# Fitting a Helical Minibinder to a Greasy, Charged Surface

How does a small protein cover exposed aromatic and aliphatic side chains while also satisfying the charges and backbone groups among them? Burying hydrocarbon is favorable, but a polar group stripped of water needs a new partner. That is the problem posed by this site on a polymerase beta nucleotidyltransferase domain-containing protein from Clostridia.

Target sequence: MKNRPVSQEYLENLRRAWQERARRKKEDMEKLRREALLKASAAAAHLKAKYGAAAVYLFGSLAGGGHFCKSSDIDLLVEGFPPEKSYWRMLVELEEITSPLEVSVVLAEDAVPGLREKARKEGILL

Starting binder, 65 residues: PSLKERLEAQNFSLIQQFMRMLKRILRELGKGEISRDYYISLLDTSFIALKKALKERMEAILAAQ

Folding the sequences together gives this model.
């Protein structure tokens, strides 16, 4: 029975291809995270400047180091959003800033207490 | 978790589901349509009413304890 060189070379090539793919995926994810963080910061600046938000916290996968991909949302918890201002107009404006990434905005008064605590304690204050 | 906590989580989940659906619809309306401001105003008003109704439902359930 033959023992080899083509099979071993094939397995080595497969391992190299997996390693290269994993490295590229990590690099792509790191780039996406950096871009998302810049866009989240721009969204927070807009909320503070135009809407007078008292604080904006990033939470969810982008804040927690979990898997973040192109279909993931930028998750924001917003304190001090004025009730007389349009939430939906604000959301449209934020989506323009974060495009093509989606943004999800939870007002602090709408959040369950556990979410508020987690965002303040473990999130990123923007 | 307490009944109040379960109801609060249910309300939060329902609100988030509706927000995602309505966000998709509003995004599809396209920028520059003269009716978009009308839909934004309608969503603002309706969402306030929805949150109030869900809170009142929860309060009624808790009061019946």
């Amino acid at each position: 029975m033959k023992n080899r060189p083509v099979s071993q070379e094939y397995l080595e090539n497969l391992r190299r291809a997996w390693q290269e793919r994993a490295r590229r995926k990590k690099e792509d994810m790191e780039k996406l995270r950096r871009e998302a963080l810049l866009k989240a910061s721009a969204a927070a600046a807009h909320l503070k400047a135009k809407y007078g938000a008292a604080a904006v916290y990033l939470f969810g996968s982008l804040a927690g180091g979990g898997h973040f991909c192109k279909s993931s949302d930028i998750d924001l918890l917003v304190e001090g959003f004025p009730p007389e201002k349009s939430y939906w107009r604000m959301l449209v404006e934020l989506e323009e800033i974060t495009s093509p990434l989606e943004v999800s905005v939870v007002l602090a008064e709408d959040a369950v207490p556990g979410l508020r605590e987690k965002a303040r304690k473990e999130g990123i204050l923007l | 978790p307490s009944l109040k906590e379960r109801l609060e989580a249910q309300n939060f989940s329902l609100i988030q589901q509706f927000m995602r659906m309505l966000k998709r619809i509003l995004r599809e309306l396209g920028k520059g349509e003269i009716s978009r401001d009308y839909y934004i105003s309608l969503l603002d008003t309706s969402f306030i009413a929805l949150k109030k109704a869900l809170k009142e439902r929860m309060e009624a359930i808790l009061a019946a304890q």

All structures and changes in binding described here come from computation, not experiment. Each trial makes substitutions in the baseline, the best binder so far.

## 1. L3K and M19I

What happens when the first helix takes L3K and M19I? The variant is a far poorer predicted binder. Binder L3 has no consistent partner, while M19 rests against target Y87 and W88. The variant cannot be placed reliably, so contacts do not reveal which substitution is responsible.

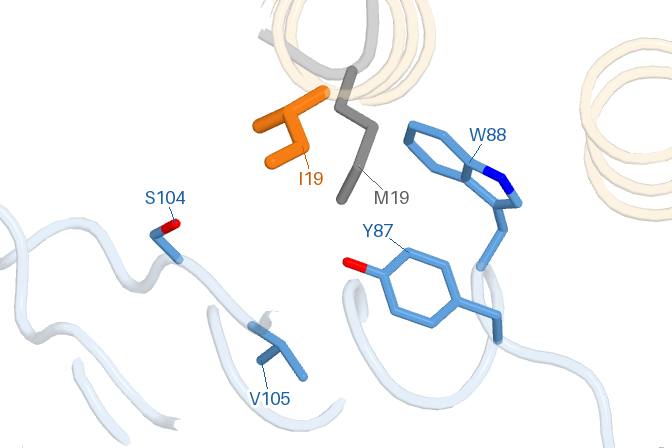
M19I overlaid on the baseline pose near target Y87 and W88, with the old side chain gray, the new one orange and target residues blue. Throughout, dashed lines are the polar contacts of just the one model drawn; the text follows the consensus of the predictions, so the two can differ.

## 2. K23N and R36F

How does the binder respond to K23N with R36F? The pair is expected to reduce affinity sharply. Binder K23 forms salt bridges with target E95 and E102 and hydrogen-bonds to the V103 backbone, whereas R36 only grazes V92. No dependable pose emerges, but short, neutral asparagine probably cannot replace lysine's reach and charge.

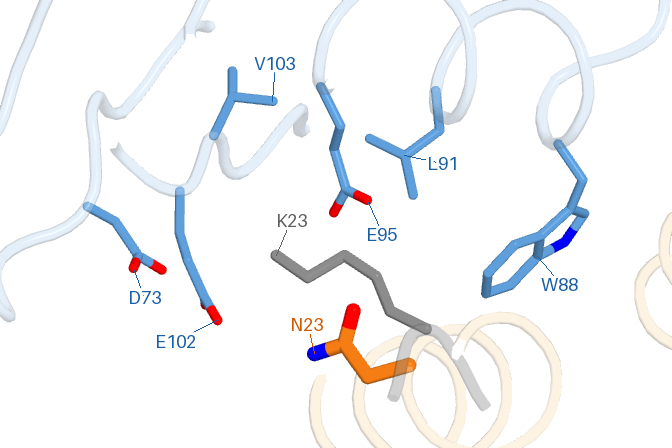
K23N overlaid on the baseline pose, with target E95, E102 and V103.

## 3. E8Y and R27Y

What do two tyrosines, E8Y and R27Y, do? They come out far behind in the prediction. Binder E8 skims target V112 and P113, while R27 pairs with the carboxylates of E95 and E102. Losing that attraction is a plausible cause, though the new arrangement is uncertain.

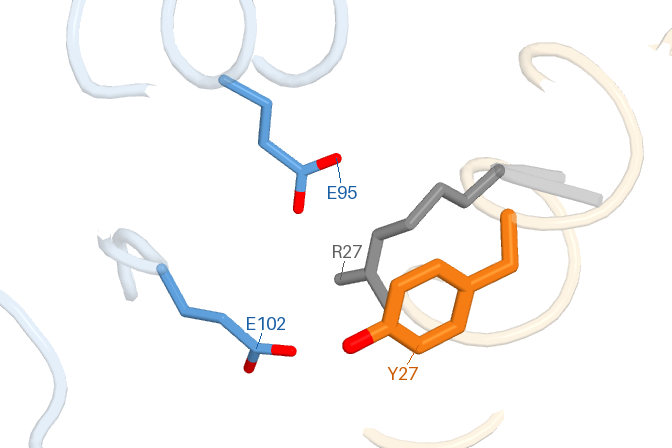
R27Y overlaid on the baseline pose, beside target E95 and E102.

## 4. F12W and K51R

What if F12W and K51R each keep their chemical class? By the model, the variant is much less likely to bind. Binder F12 nestles against target V106, V112 and L115, and K51 forms a salt bridge with D110. Either larger replacement might fit poorly, but the modelled complex is too uncertain to tell.

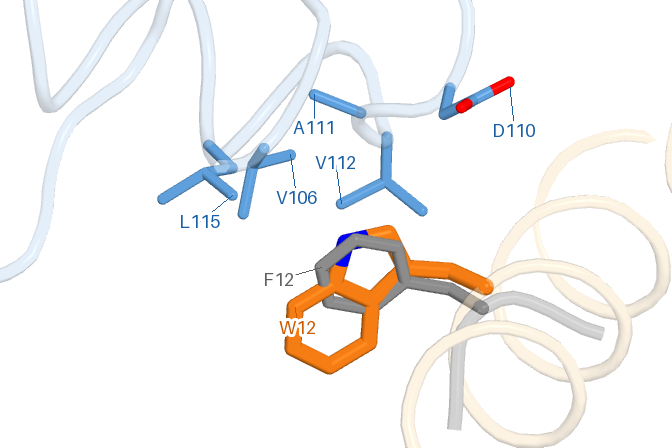
F12W among target V106, V112 and L115.

## 5. D44N and K51R

And if D44N accompanies K51R? The result is a poorer predicted binder. Binder D44 hydrogen-bonds to target S86 and the backbone of Y87 and W88. The variant sits differently: N44 bonds to the backbone of target D110, and R51 has no lasting partner. Aspartate suits exposed backbone NH groups at the start of a helix, so its loss may release an anchor.

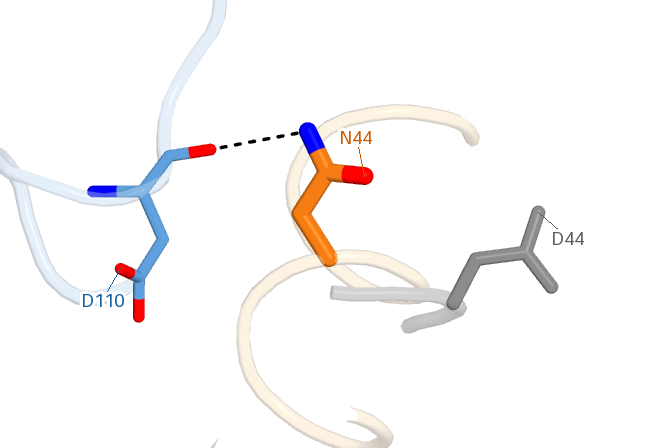
D44N near target D110, with the old binder overlaid on the new pose.

## 6. L26F and F47V

Can L26F add a ring while F47V removes one? The trade is predicted to be severely damaging. Binder L26 meets target V92, and F47 lies against W88. With no credible placement for the variant, crowding at V92 and lost cover over W88 both remain possible explanations.

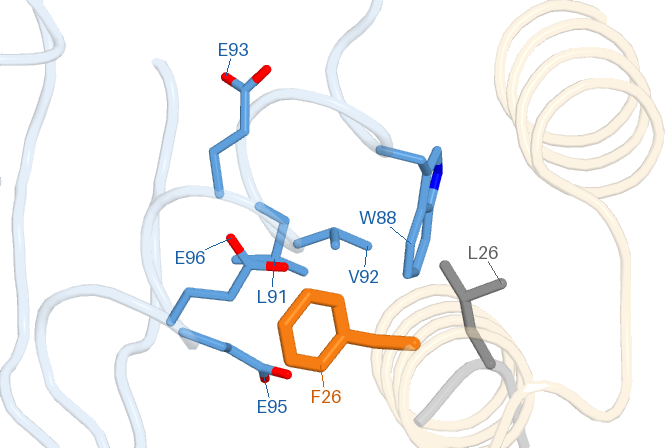
L26F overlaid on the baseline pose, near target W88 and V92.

## 7. L43M and D44K

How do the neighboring substitutions L43M and D44K fare? Predicted binding falls steeply. Both original residues touch target W88, and the variant finds no clear pose. Methionine remains hydrophobic, so the likelier problem is lysine, which cannot accept the backbone hydrogen bonds that D44 receives.

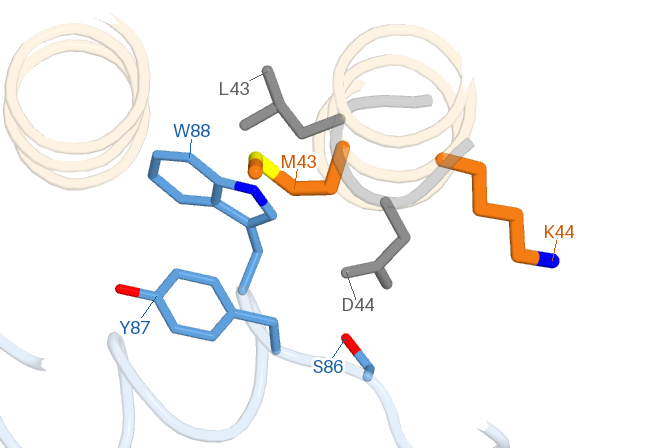
D44K and L43M overlaid on the baseline pose, with target S86, Y87 and W88.

## 8. L22V and D44Q

What follows from L22V with D44Q? A large loss of affinity is expected. Binder L22 leans on target W88, and valine is shorter and less suited to a helix. Glutamine is longer than D44 and uncharged, which may disrupt the bonds around target S86. Without a reliable structure, these remain inferences.

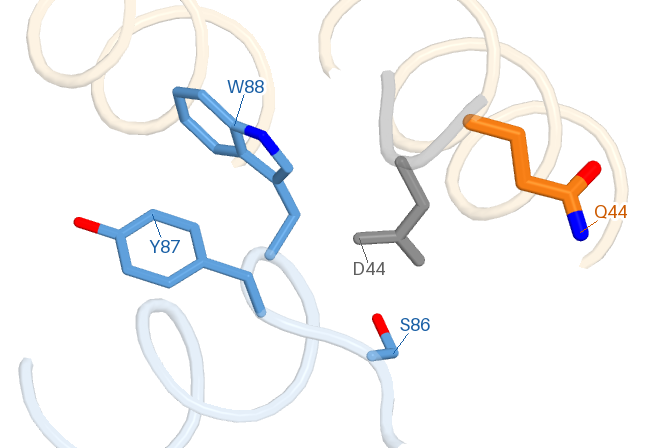
D44Q overlaid on the baseline pose, with target S86, Y87 and W88.

## 9. E8L and F47W

Where do E8L and F47W leave the design? They leave it far behind in the prediction. Binder L8 only brushes target V112, and W47 meets W88 as F47 does. However, D44 loses its hydrogen bonds to the Y87 and W88 backbone, suggesting that the larger ring disturbs its neighbor.

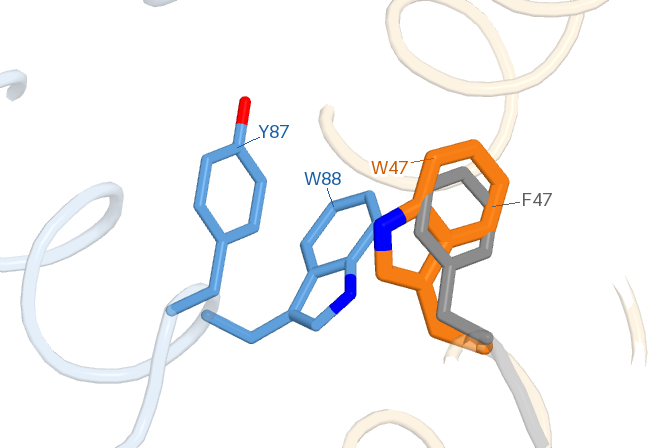
F47W beside target Y87 and W88.

## 10. F12Y and M19I

What about F12Y together with M19I? This is a better predicted binder, and it becomes the baseline. Binder Y12 keeps phenylalanine's contacts with target V106, V112 and L115 and adds A111, while I19 takes over methionine's place against Y87 and W88. A closer fit may explain the gain, but neither substitution is isolated. M19I also appears in trial 1, so a pair's outcome is no verdict on each member.

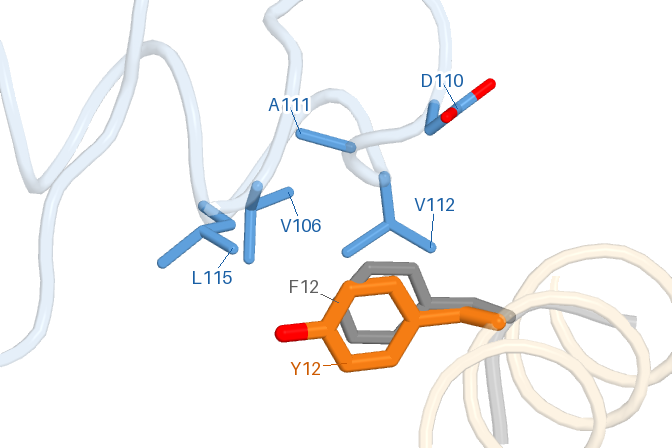
F12Y with target V106, A111, V112 and L115.

## 11. E8M and I19D

How does this baseline take E8M and I19D? The model makes binding much less likely. Binder E8 is peripheral, but I19 lies against the rings of target Y87 and W88. Although no trustworthy pose results, burying a carboxylate there would probably be costly.

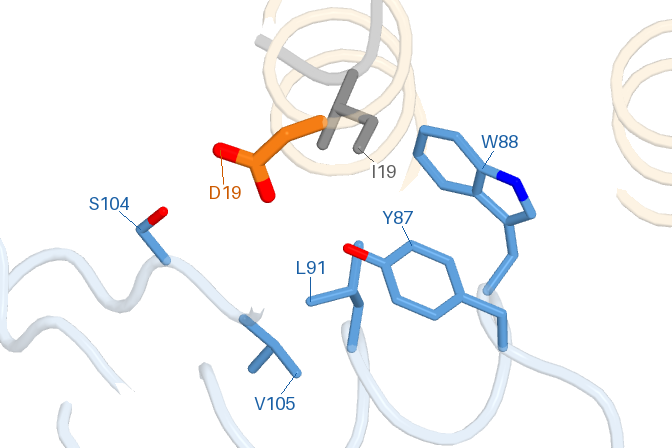
I19D overlaid on the baseline pose, near target Y87 and W88.

## 12. I19V and D44H

What is the effect of I19V with D44H? They are predicted to be highly damaging, and the binder's position becomes uncertain. Valine offers less surface to target Y87 and W88, while histidine puts a ring where D44 accepts backbone hydrogen bonds. Every replacement of D44 so far accompanies a setback, though always alongside another substitution.

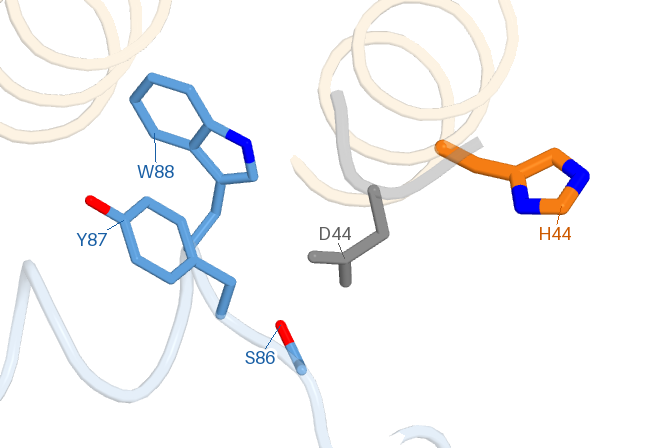
D44H overlaid on the baseline pose, with target S86, Y87 and W88.

## 13. L43H and K51Y

Suppose the second helix takes L43H and K51Y: what then? Affinity is expected to drop greatly. Histidine brings polarity to where L43 meets target W88, and tyrosine cannot keep the salt bridge from K51 to D110. Either could matter, and there is no convincing pose to distinguish them.

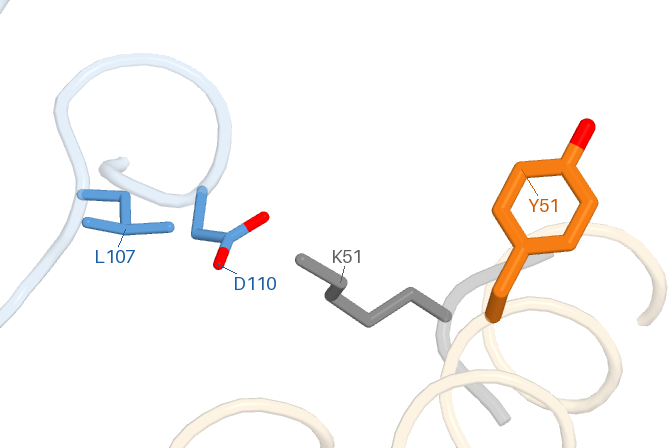
K51Y overlaid on the baseline pose, near target L107 and D110.

## 14. L22G and L43M

Which way do L22G and L43M move the design? They are expected to enhance affinity, and both join the baseline. Unlike leucine, G22 scarcely reaches target W88, while M43 keeps the contact of L43 and adds a hydrogen bond to W88 through its own backbone. Binder F18 now meets W88 too, and I15 reaches target D110. Glycine usually destabilizes helices, but here the freed space and flexible methionine may together let the binder settle closer.

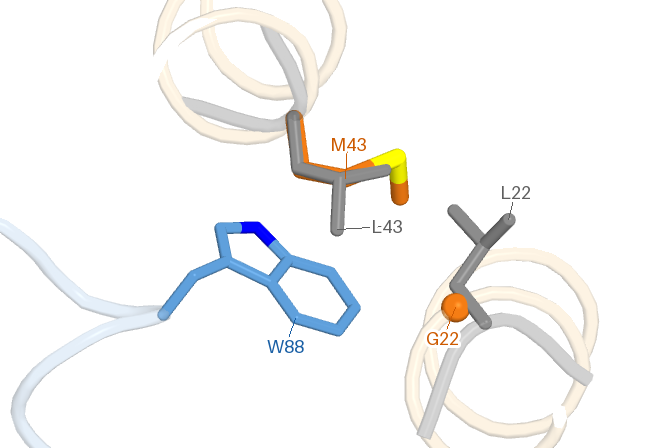
L43M and L22G around target W88.

## 15. Y12F and K23R

What comes of Y12F with K23R? The pair is predicted to be tolerated, with little change, and the baseline stays. Binder F12 touches target V106 and D110 as well as the current partners of Y12: A111, V112 and L115. R23 retains lysine's links to L91, E95 and V103 but not E102, and binder D44 no longer presses against W88. The tyrosine hydroxyl seems dispensable, although gains and losses could be cancelling.

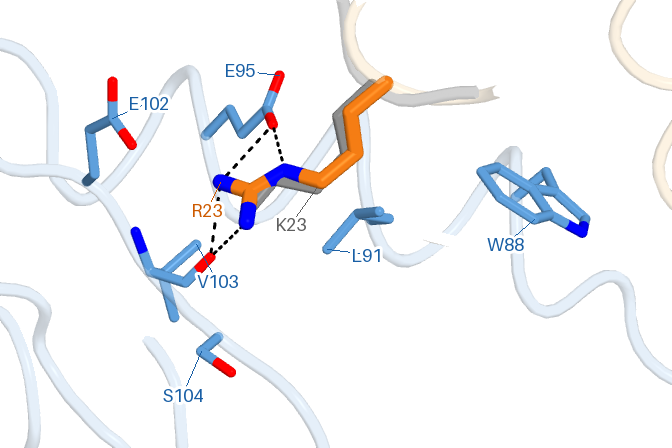
K23R with target L91, E95, E102 and V103.

## 16. F18L and G22F

What if F18L and G22F shift a phenylalanine by one helical turn? The variant comes out far behind in the prediction. Binder F22 now lies against target W88, but L18 loses that contact. The backbone hydrogen bond from M43 disappears, as do the contacts of I15 with target D110 and L26 with V92. Bulk at position 22 may prop the surfaces apart.

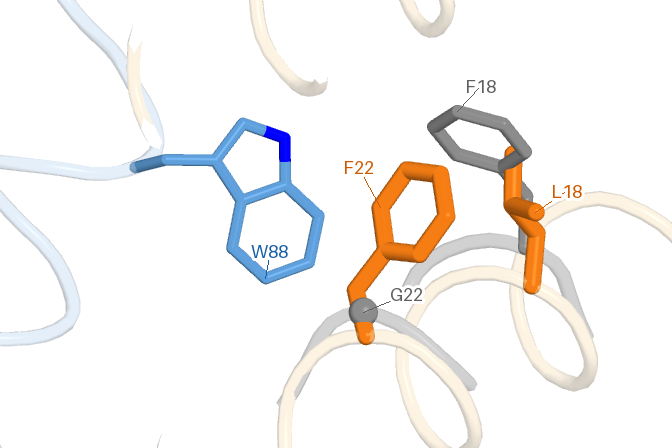
G22F and F18L around target W88.

## 17. E8F and I19Y

How do E8F and I19Y compare with the baseline? They give a much poorer predicted binder. Binder F8 firms up the contact with target V112. Y19 keeps Y87 and W88, adds L91 and S104, and hydrogen-bonds to the V103 and V105 backbone. Meanwhile, binder Y12 loses L115, I15 loses D110, and R27 loses its salt bridge to E95. The local gains apparently come at the expense of the wider fit.

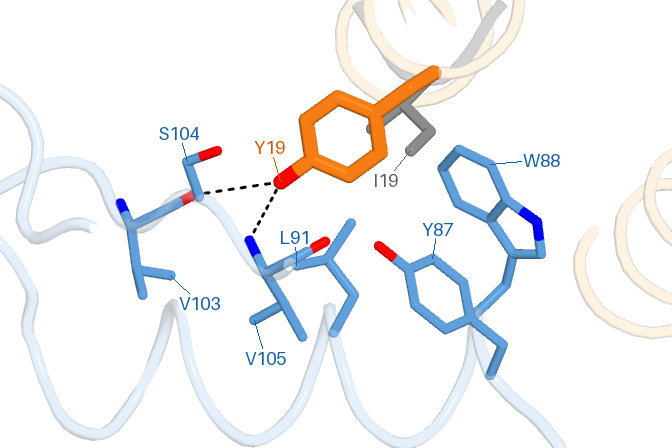
I19Y among target Y87, W88, L91, V103, S104 and V105.

## What does this target want?

The best design is that of trial 14, carrying F12Y, M19I, L22G and L43M. It is a far better predicted binder than the start, with a confidently modelled interface.

Final sequence: PSLKERLEAQNYSLIQQFIRMGKRILRELGKGEISRDYYISLMDTSFIALKKALKERMEAILAAQ

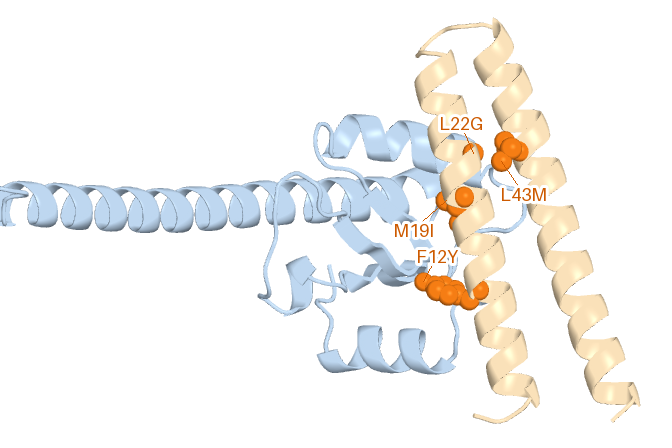
The whole final complex, with the target pale blue, the binder pale orange and side chains that differ from the start as orange spheres.

The predictions favor a hydrophobic cradle for target W88, built from binder F18, I19, L26, I40, M43 and F47, with glycine leaving room at position 22. Tyrosine or phenylalanine at binder position 12 covers the patch around target V112 and L115.

Around that core, they favor matched polar groups: binder D44 for target S86 and the Y87 and W88 backbone, long positive side chains at positions 23 and 27 for target E95 and E102, and K51 for target D110.

Because the substitutions come in pairs, individual preferences remain inferences. Still, the predictions argue against replacing D44, removing those positive charges, putting polar side chains at positions 19 or 43, or adding bulk around W88 that gains local contacts while breaking others.